The target is a PIN family toxin component of a toxin-antitoxin system from Bdellovibrionales.

Target sequence: MIRAVVDTNITVSALLFGGLPLKVVQAALSKKFIWVTSPFLIEEAERVMSSDKFGLTAHEMKTLTSPIFSIAEIVIPTQTINAIPRCPADNRVLECAVEGKCTYIVSGDRRDLLVLKKFQNVDIITARQFMDRI

Starting minibinder sequence: MRSKESRKYLKPMLNAQAQLIVLLFKDSPEAREAIEELLKALKELDESESDEEEEENIKKVFEALAEFWDRFGRSKRR

This is the structural model for those sequences.
């Protein structure tokens, strides 16, 4: 079964706007792939959702996010990767994918990450490319 | 009362959450009544006639969501 990390921007976009990002989450629900995530990626998504413009209480934010992440397999990275020194958050995505033994990282707008195209055995692709392959 | 701008963001978020619940639990008869209550709360939100009513109905949808996940969370993921 395909194992993939789904970038925080895709997760948040699924919750806010639907569309292609929501189709990625739906594919995980339909067990077309195993969604792998980490505490860092969960916290990153929650930090975005905590923006004042949304007006969410802490309880409301958790009500929206916790069930979505319950679909995912959570891994705790044990390796430190510094392949992208200018963007530490992108390294956290790489660490998650390696720990989770993933074949894909599905990314939307992480330019330094997408430029790599591949890291070790992990292909770094867009949501459009991913949905075409599953 | 949260701002009118925030309520504009929250209404699509709450609808997206309901869509995911319907998909996740579509074959779970034990969840059907709770899903119907959630959808009813969303309909009442959509029918709100004032800012005060809209805020109250947003809170009711959040309460229904929280209760739903308290009852059906994790046990449905198996």

All structures and binding outcomes here are computed predictions, with no affinity measurements behind them.

## Mutant 1: S6A, F62Y and L65F

Together, S6A, F62Y and L65F have a large negative predicted effect. In the parent, the starting design, S6 on binder helix 1 hydrogen bonds to the backbone of target K53. On helix 3, F62 rests against target L56, E60, T63 and L64, while L65 only grazes T63 and L64. The mutant cannot be placed reliably on the target, so its contacts are unknown. Added bulk at two nearby helix 3 positions could crowd the interface, but no single mutation can be blamed.

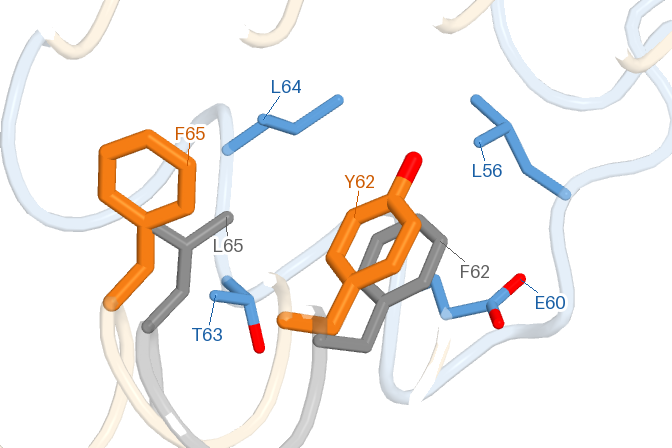
Binder mutations F62Y and L65F beside target L56, E60, T63 and L64, with old side chains in gray, new ones in orange and target residues in blue. Here and below, any dashes link polar atoms that lie close in one sampled model; only those that persist from model to model count as bonds in the text.

## Mutant 2: R2P

R2P is predicted to destabilize the complex. R2, in the binder's N-terminal loop, forms a salt bridge with target E60 and a hydrogen bond to the backbone of target G55. Proline has neither a charge nor a donor and makes no lasting contact. Binder S6 also loses its hydrogen bond, and L10 and F62 lose contact with target L56, although M13 gains it. The arginine probably helps anchor this end of the interface.

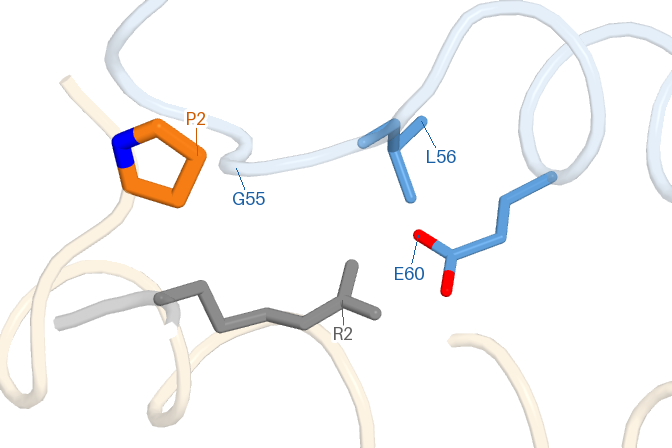
R2P with target G55, L56 and E60.

## Mutant 3: L20K

For L20K, the predicted effect is negative. L20, on binder helix 1, sits against the hydrophobic target residues L22 and I68. Lysine keeps L22 but trades I68 for the polar Q26, suggesting that a charged tip suits this patch poorly. Elsewhere, binder Q17 gains a hydrogen bond to the target L15 backbone and R74 reaches target I71. However, R74 also approaches the like charge of target K31, and binder M13 loses target F54.

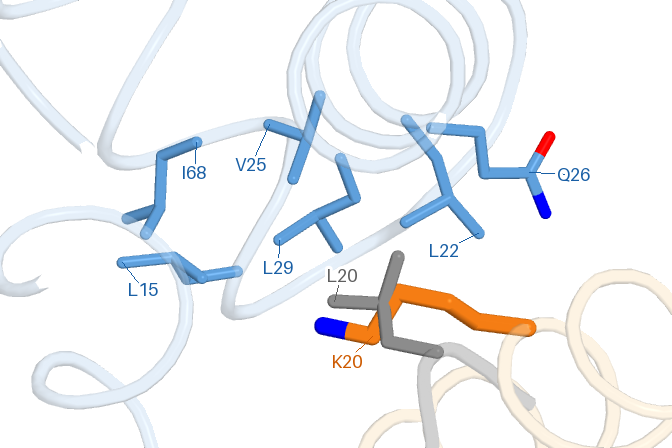
L20K with target L15, L22, V25, Q26, L29 and I68.

## Mutant 4: W69Y

W69Y leaves predicted stability essentially unchanged. Both side chains lie against target P67 from binder helix 3. Aromatic faces pack well on proline rings, and the smaller tyrosine appears to be enough. The parent keeps W69.

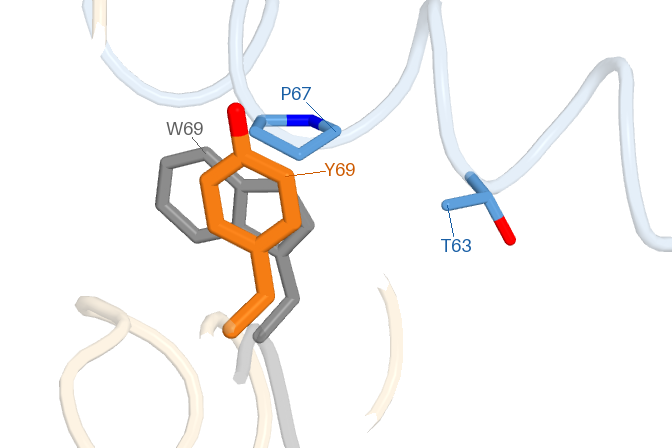
W69Y with target T63 and P67.

## Mutant 5: S6N, L24I and F62Y

The combination of S6N, L24I and F62Y is predicted to destabilize the complex strongly. N6 keeps the hydrogen bond to the target K53 backbone, adds one to the D52 backbone and touches F54 and G55. I24, on helix 1, contacts target L29 as leucine did, and binder Q19 picks up target L22.

The visible loss is at Y62, which retains target E60 and T63 but leaves the hydrophobic L56 and L64. Its hydroxyl may be hard to accommodate there. F62Y is shared with mutant 1, making it the leading suspect, though neither mutant isolates it.

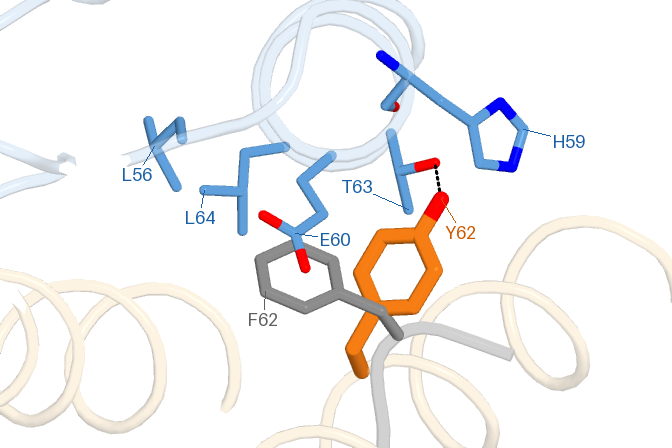
F62Y with target L56, H59, E60, T63 and L64.

## Mutant 6: A16N

A16N has a positive predicted effect. Alanine at this helix 1 position hardly reaches target A14 and L15, whereas asparagine hydrogen bonds to the L15 backbone. Carbonyls near the end of a helix often lack partners, and a short amide is well suited to supplying one, which may explain the gain. This mutant becomes the parent.

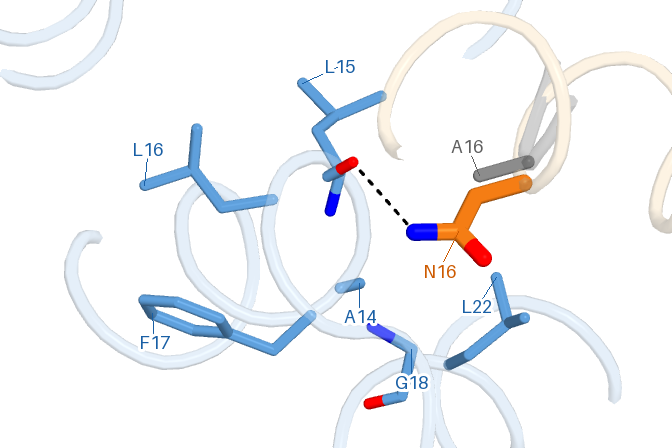
A16N with target A14, L15, L16, F17, G18 and L22.

## Mutant 7: R2L

With R2L, the predicted effect is strongly negative. Leucine touches target G55, but both the hydrogen bond to that residue's backbone and the salt bridge to target E60 disappear. As with proline, the likely cost is the loss of polar contact, for which nonpolar packing seems a poor substitute. The contacts do not explain why leucine's penalty is the larger.

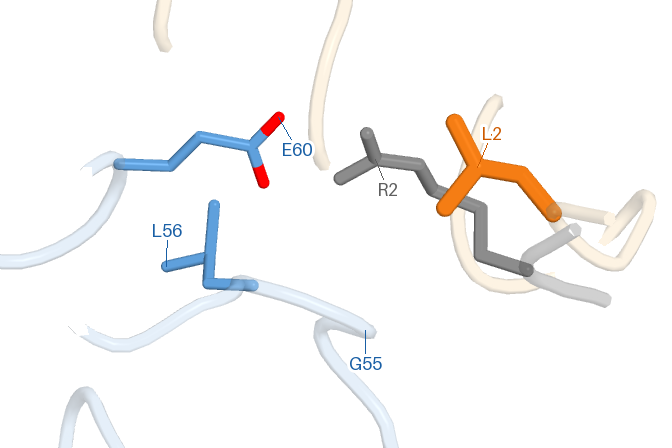
R2L with target G55, L56 and E60.

## Mutant 8: S6Q

S6Q is predicted to be neutral. In the current parent, S6 hydrogen bonds to the target K53 backbone and touches F54. The longer glutamine bonds to the backbone of target D52 instead and lies against F54 and G55. Changing the backbone partner brings no evident advantage, and S6 stays.

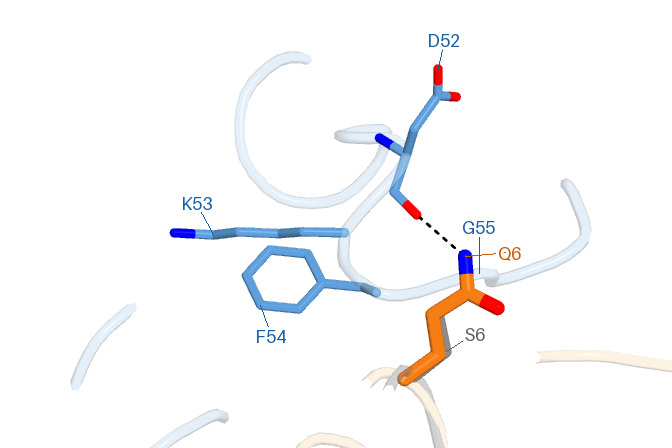
S6Q with target D52, K53, F54 and G55.

## Mutant 9: S6A

On its own, S6A makes no appreciable difference to predicted stability. Alanine keeps the contact with target F54 and gives up the hydrogen bond to K53, so that bond appears dispensable. This points toward F62Y, L65F or their combination as the problem in mutant 1, although that mutant had a different parent. Serine is retained.

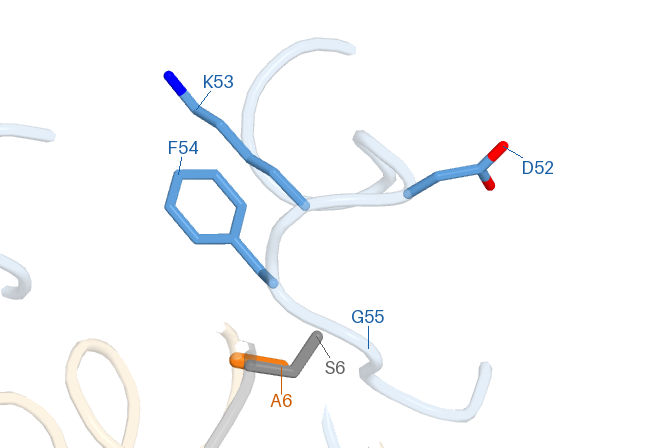
S6A with target D52, K53, F54 and G55.

## Mutant 10: F62E

F62E is predicted to destabilize the complex severely. The parent's phenyl ring covers target L56, E60, T63 and L64, and with glutamate no dependable binding geometry emerges. A carboxylate would presumably be costly to bury against two leucines and would be repelled by E60. Along with the tyrosine mutants, this suggests that position 62 needs a nonpolar side chain.

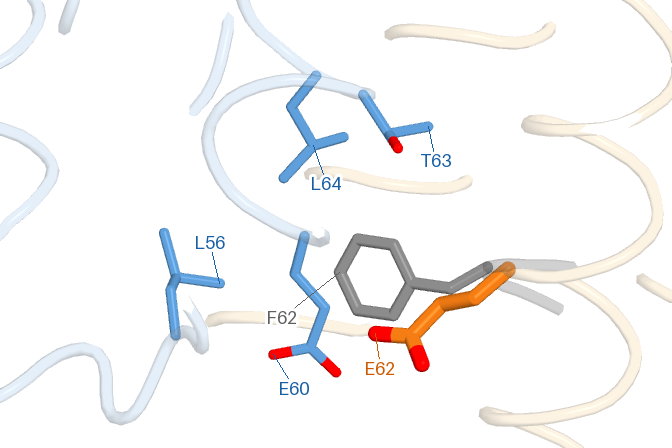
F62E with target L56, E60, T63 and L64.

## Mutant 11: L24V

L24V is predicted to stabilize the complex. Leucine at the far end of binder helix 1 contacts only target L29, while valine contacts both L29 and Q26. The shorter side chain may let the helix settle closer to the target. Branching near the backbone seems insufficient by itself, since isoleucine did not reach Q26 in mutant 5, albeit alongside other mutations. V24 joins N16 in the new parent.

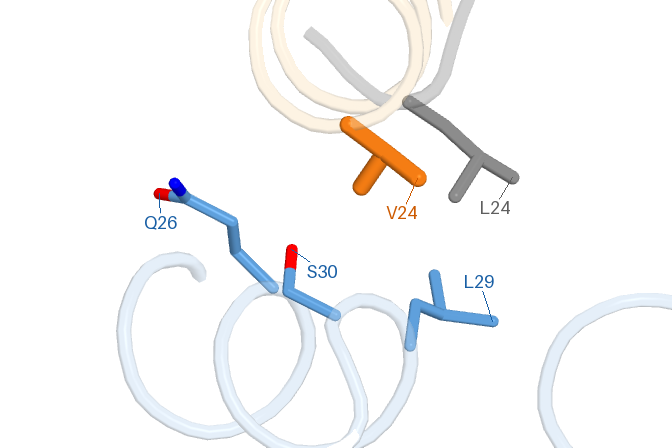
L24V with target Q26, L29 and S30.

## Mutant 12: L23G

The predicted effect of L23G is negligible. L23, on helix 1, leans on target Q26. Glycine all but loses this contact, while the backbone of binder Q19 gains a hydrogen bond to Q26. Either the new bond compensates or the leucine contributes little against this polar residue. The parent is unchanged.

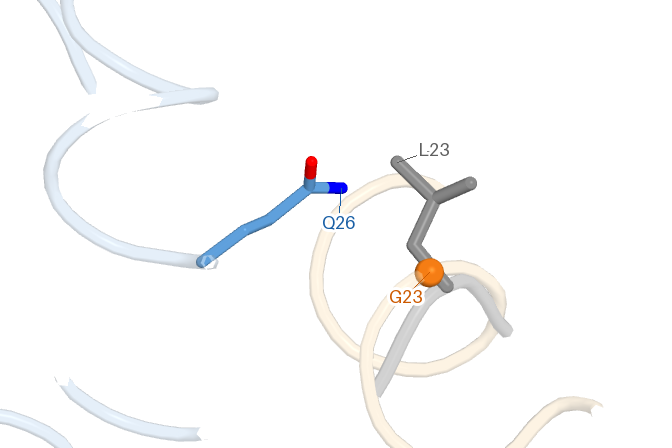
L23G with target Q26.

## Mutant 13: L10I, L23G and G73I

Combining L10I, L23G and G73I gives a positive predicted effect. I10, on helix 1, keeps leucine's contact with target L56, and G23 again only brushes target Q26. On helix 3, G73 has no persistent contact, whereas I73 fits against target P67 and I71. Binder M13 also gains target L56 and L64, and R77 gains target S70.

Covering more hydrophobic surface with I73 is a plausible source of the gain, and L23G alone was neutral. Still, neither isoleucine is tested separately, so the credit belongs to the set. All three mutations enter the parent.

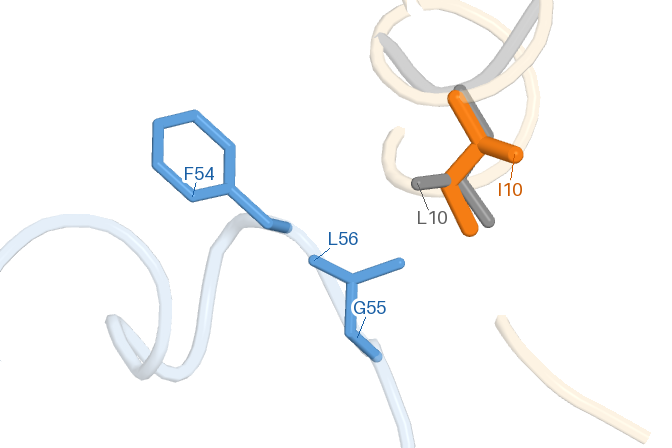
L10I with target F54, G55 and L56.

## Mutant 14: G23S

G23S neither stabilizes nor destabilizes the predicted complex to any clear degree. Serine restores the contact with target Q26 that glycine had nearly lost. With leucine, glycine and serine behaving alike in these comparisons, position 23 appears permissive. G23 remains.

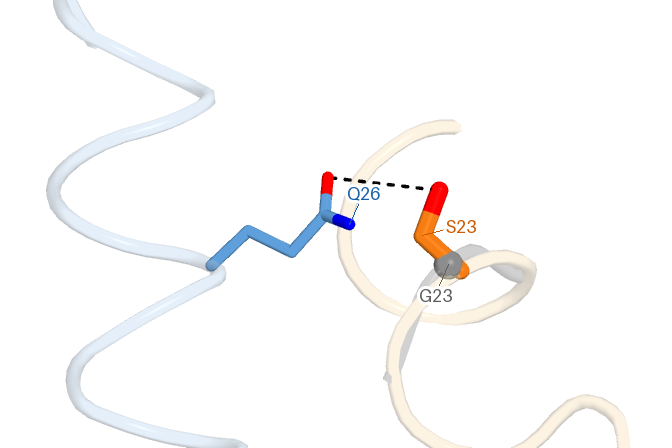
G23S with target Q26.

## Mutant 15: R78H

For R78H, the predicted effect is neutral. The binder's C-terminal arginine only skims target M1, K31, F33 and I34, and histidine skims just K31. Neighbouring binder R77 gains contact with target I71. The last residue seems too loosely engaged to matter much, and the parent keeps R78.

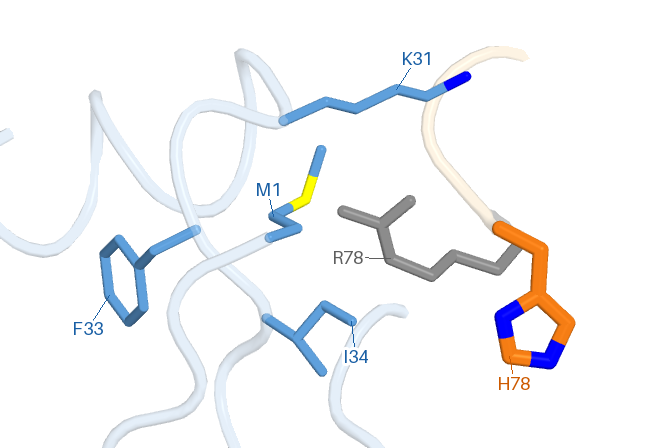
R78H with target M1, K31, F33 and I34.

## Mutant 16: R2H

R2H leaves predicted stability about where it was. Histidine replaces the salt bridge to target E60 with a hydrogen bond and loses the bond to the G55 backbone. Binder F62 loses target L56, while the Q19 backbone gains a hydrogen bond to target Q26. Unlike proline and leucine, histidine preserves a polar link to E60, which suggests that this link matters more than arginine itself. The mutation is not adopted.

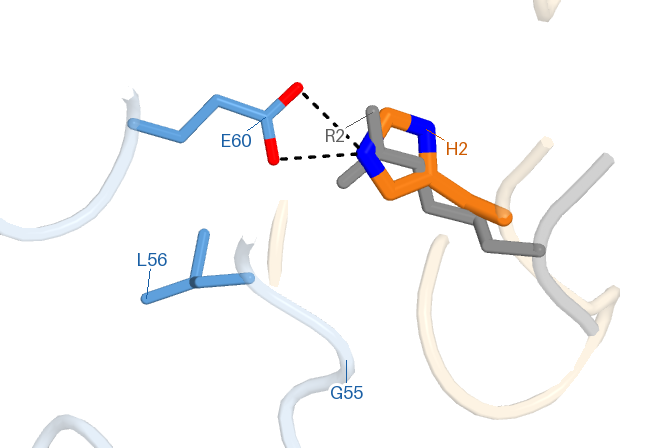
R2H with target G55, L56 and E60.

## The final design and the target's preferences

The best design is mutant 13, which carries L10I, A16N, L23G, L24V and G73I. It is predicted to form a much more stable complex than the starting design, and its interface is modelled with confidence.

Final sequence: MRSKESRKYIKPMLNNQAQLIVGVFKDSPEAREAIEELLKALKELDESESDEEEEENIKKVFEALAEFWDRFIRSKRR

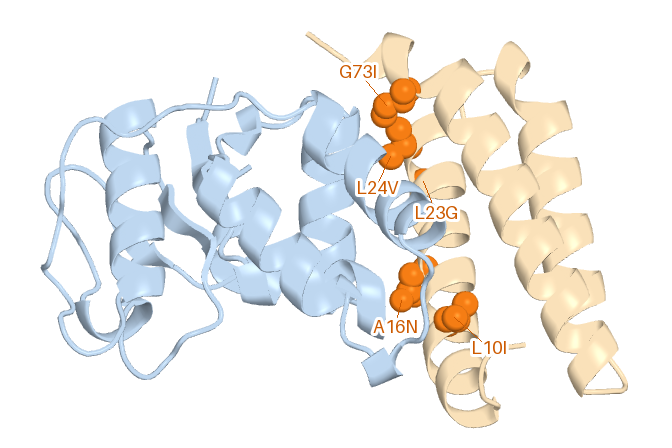
The whole final complex, with the target in pale blue, the binder in pale orange and side chains that differ from the start as orange spheres.

The predictions favor a hydrophobic centre supported by well-placed polar contacts. Binder F62 covers target L56, E60, T63 and L64, and is best left as phenylalanine: glutamate and both combinations containing tyrosine carry large predicted penalties. Nearby, binder I10 contacts L56 and M13 spans target L16, M49, F54, L56 and L64. Binder Y9 rests on target K53 and F54, and Q17 bonds to the L64 backbone, though positions 9, 13 and 17 are untested.

Further along helix 1, the predictions favor leucine over lysine at binder position 20, which finally contacts target L22, V25, Q26 and L29, and a compact valine at 24. On helix 3, either tryptophan or tyrosine serves at 69 against target P67. Isoleucine at 73 extends the packing to target I71, with support only from a combined mutant.

Among polar contacts, the predictions favor asparagine at binder position 16, bonded in the final model to the target L15 and L16 backbones, and arginine or histidine at position 2 to engage target E60. Positions 6, 23 and 78 tolerate the single substitutions tried. The changes to avoid are a nonpolar residue at 2, lysine at 20 and a charged or probably any polar group at 62.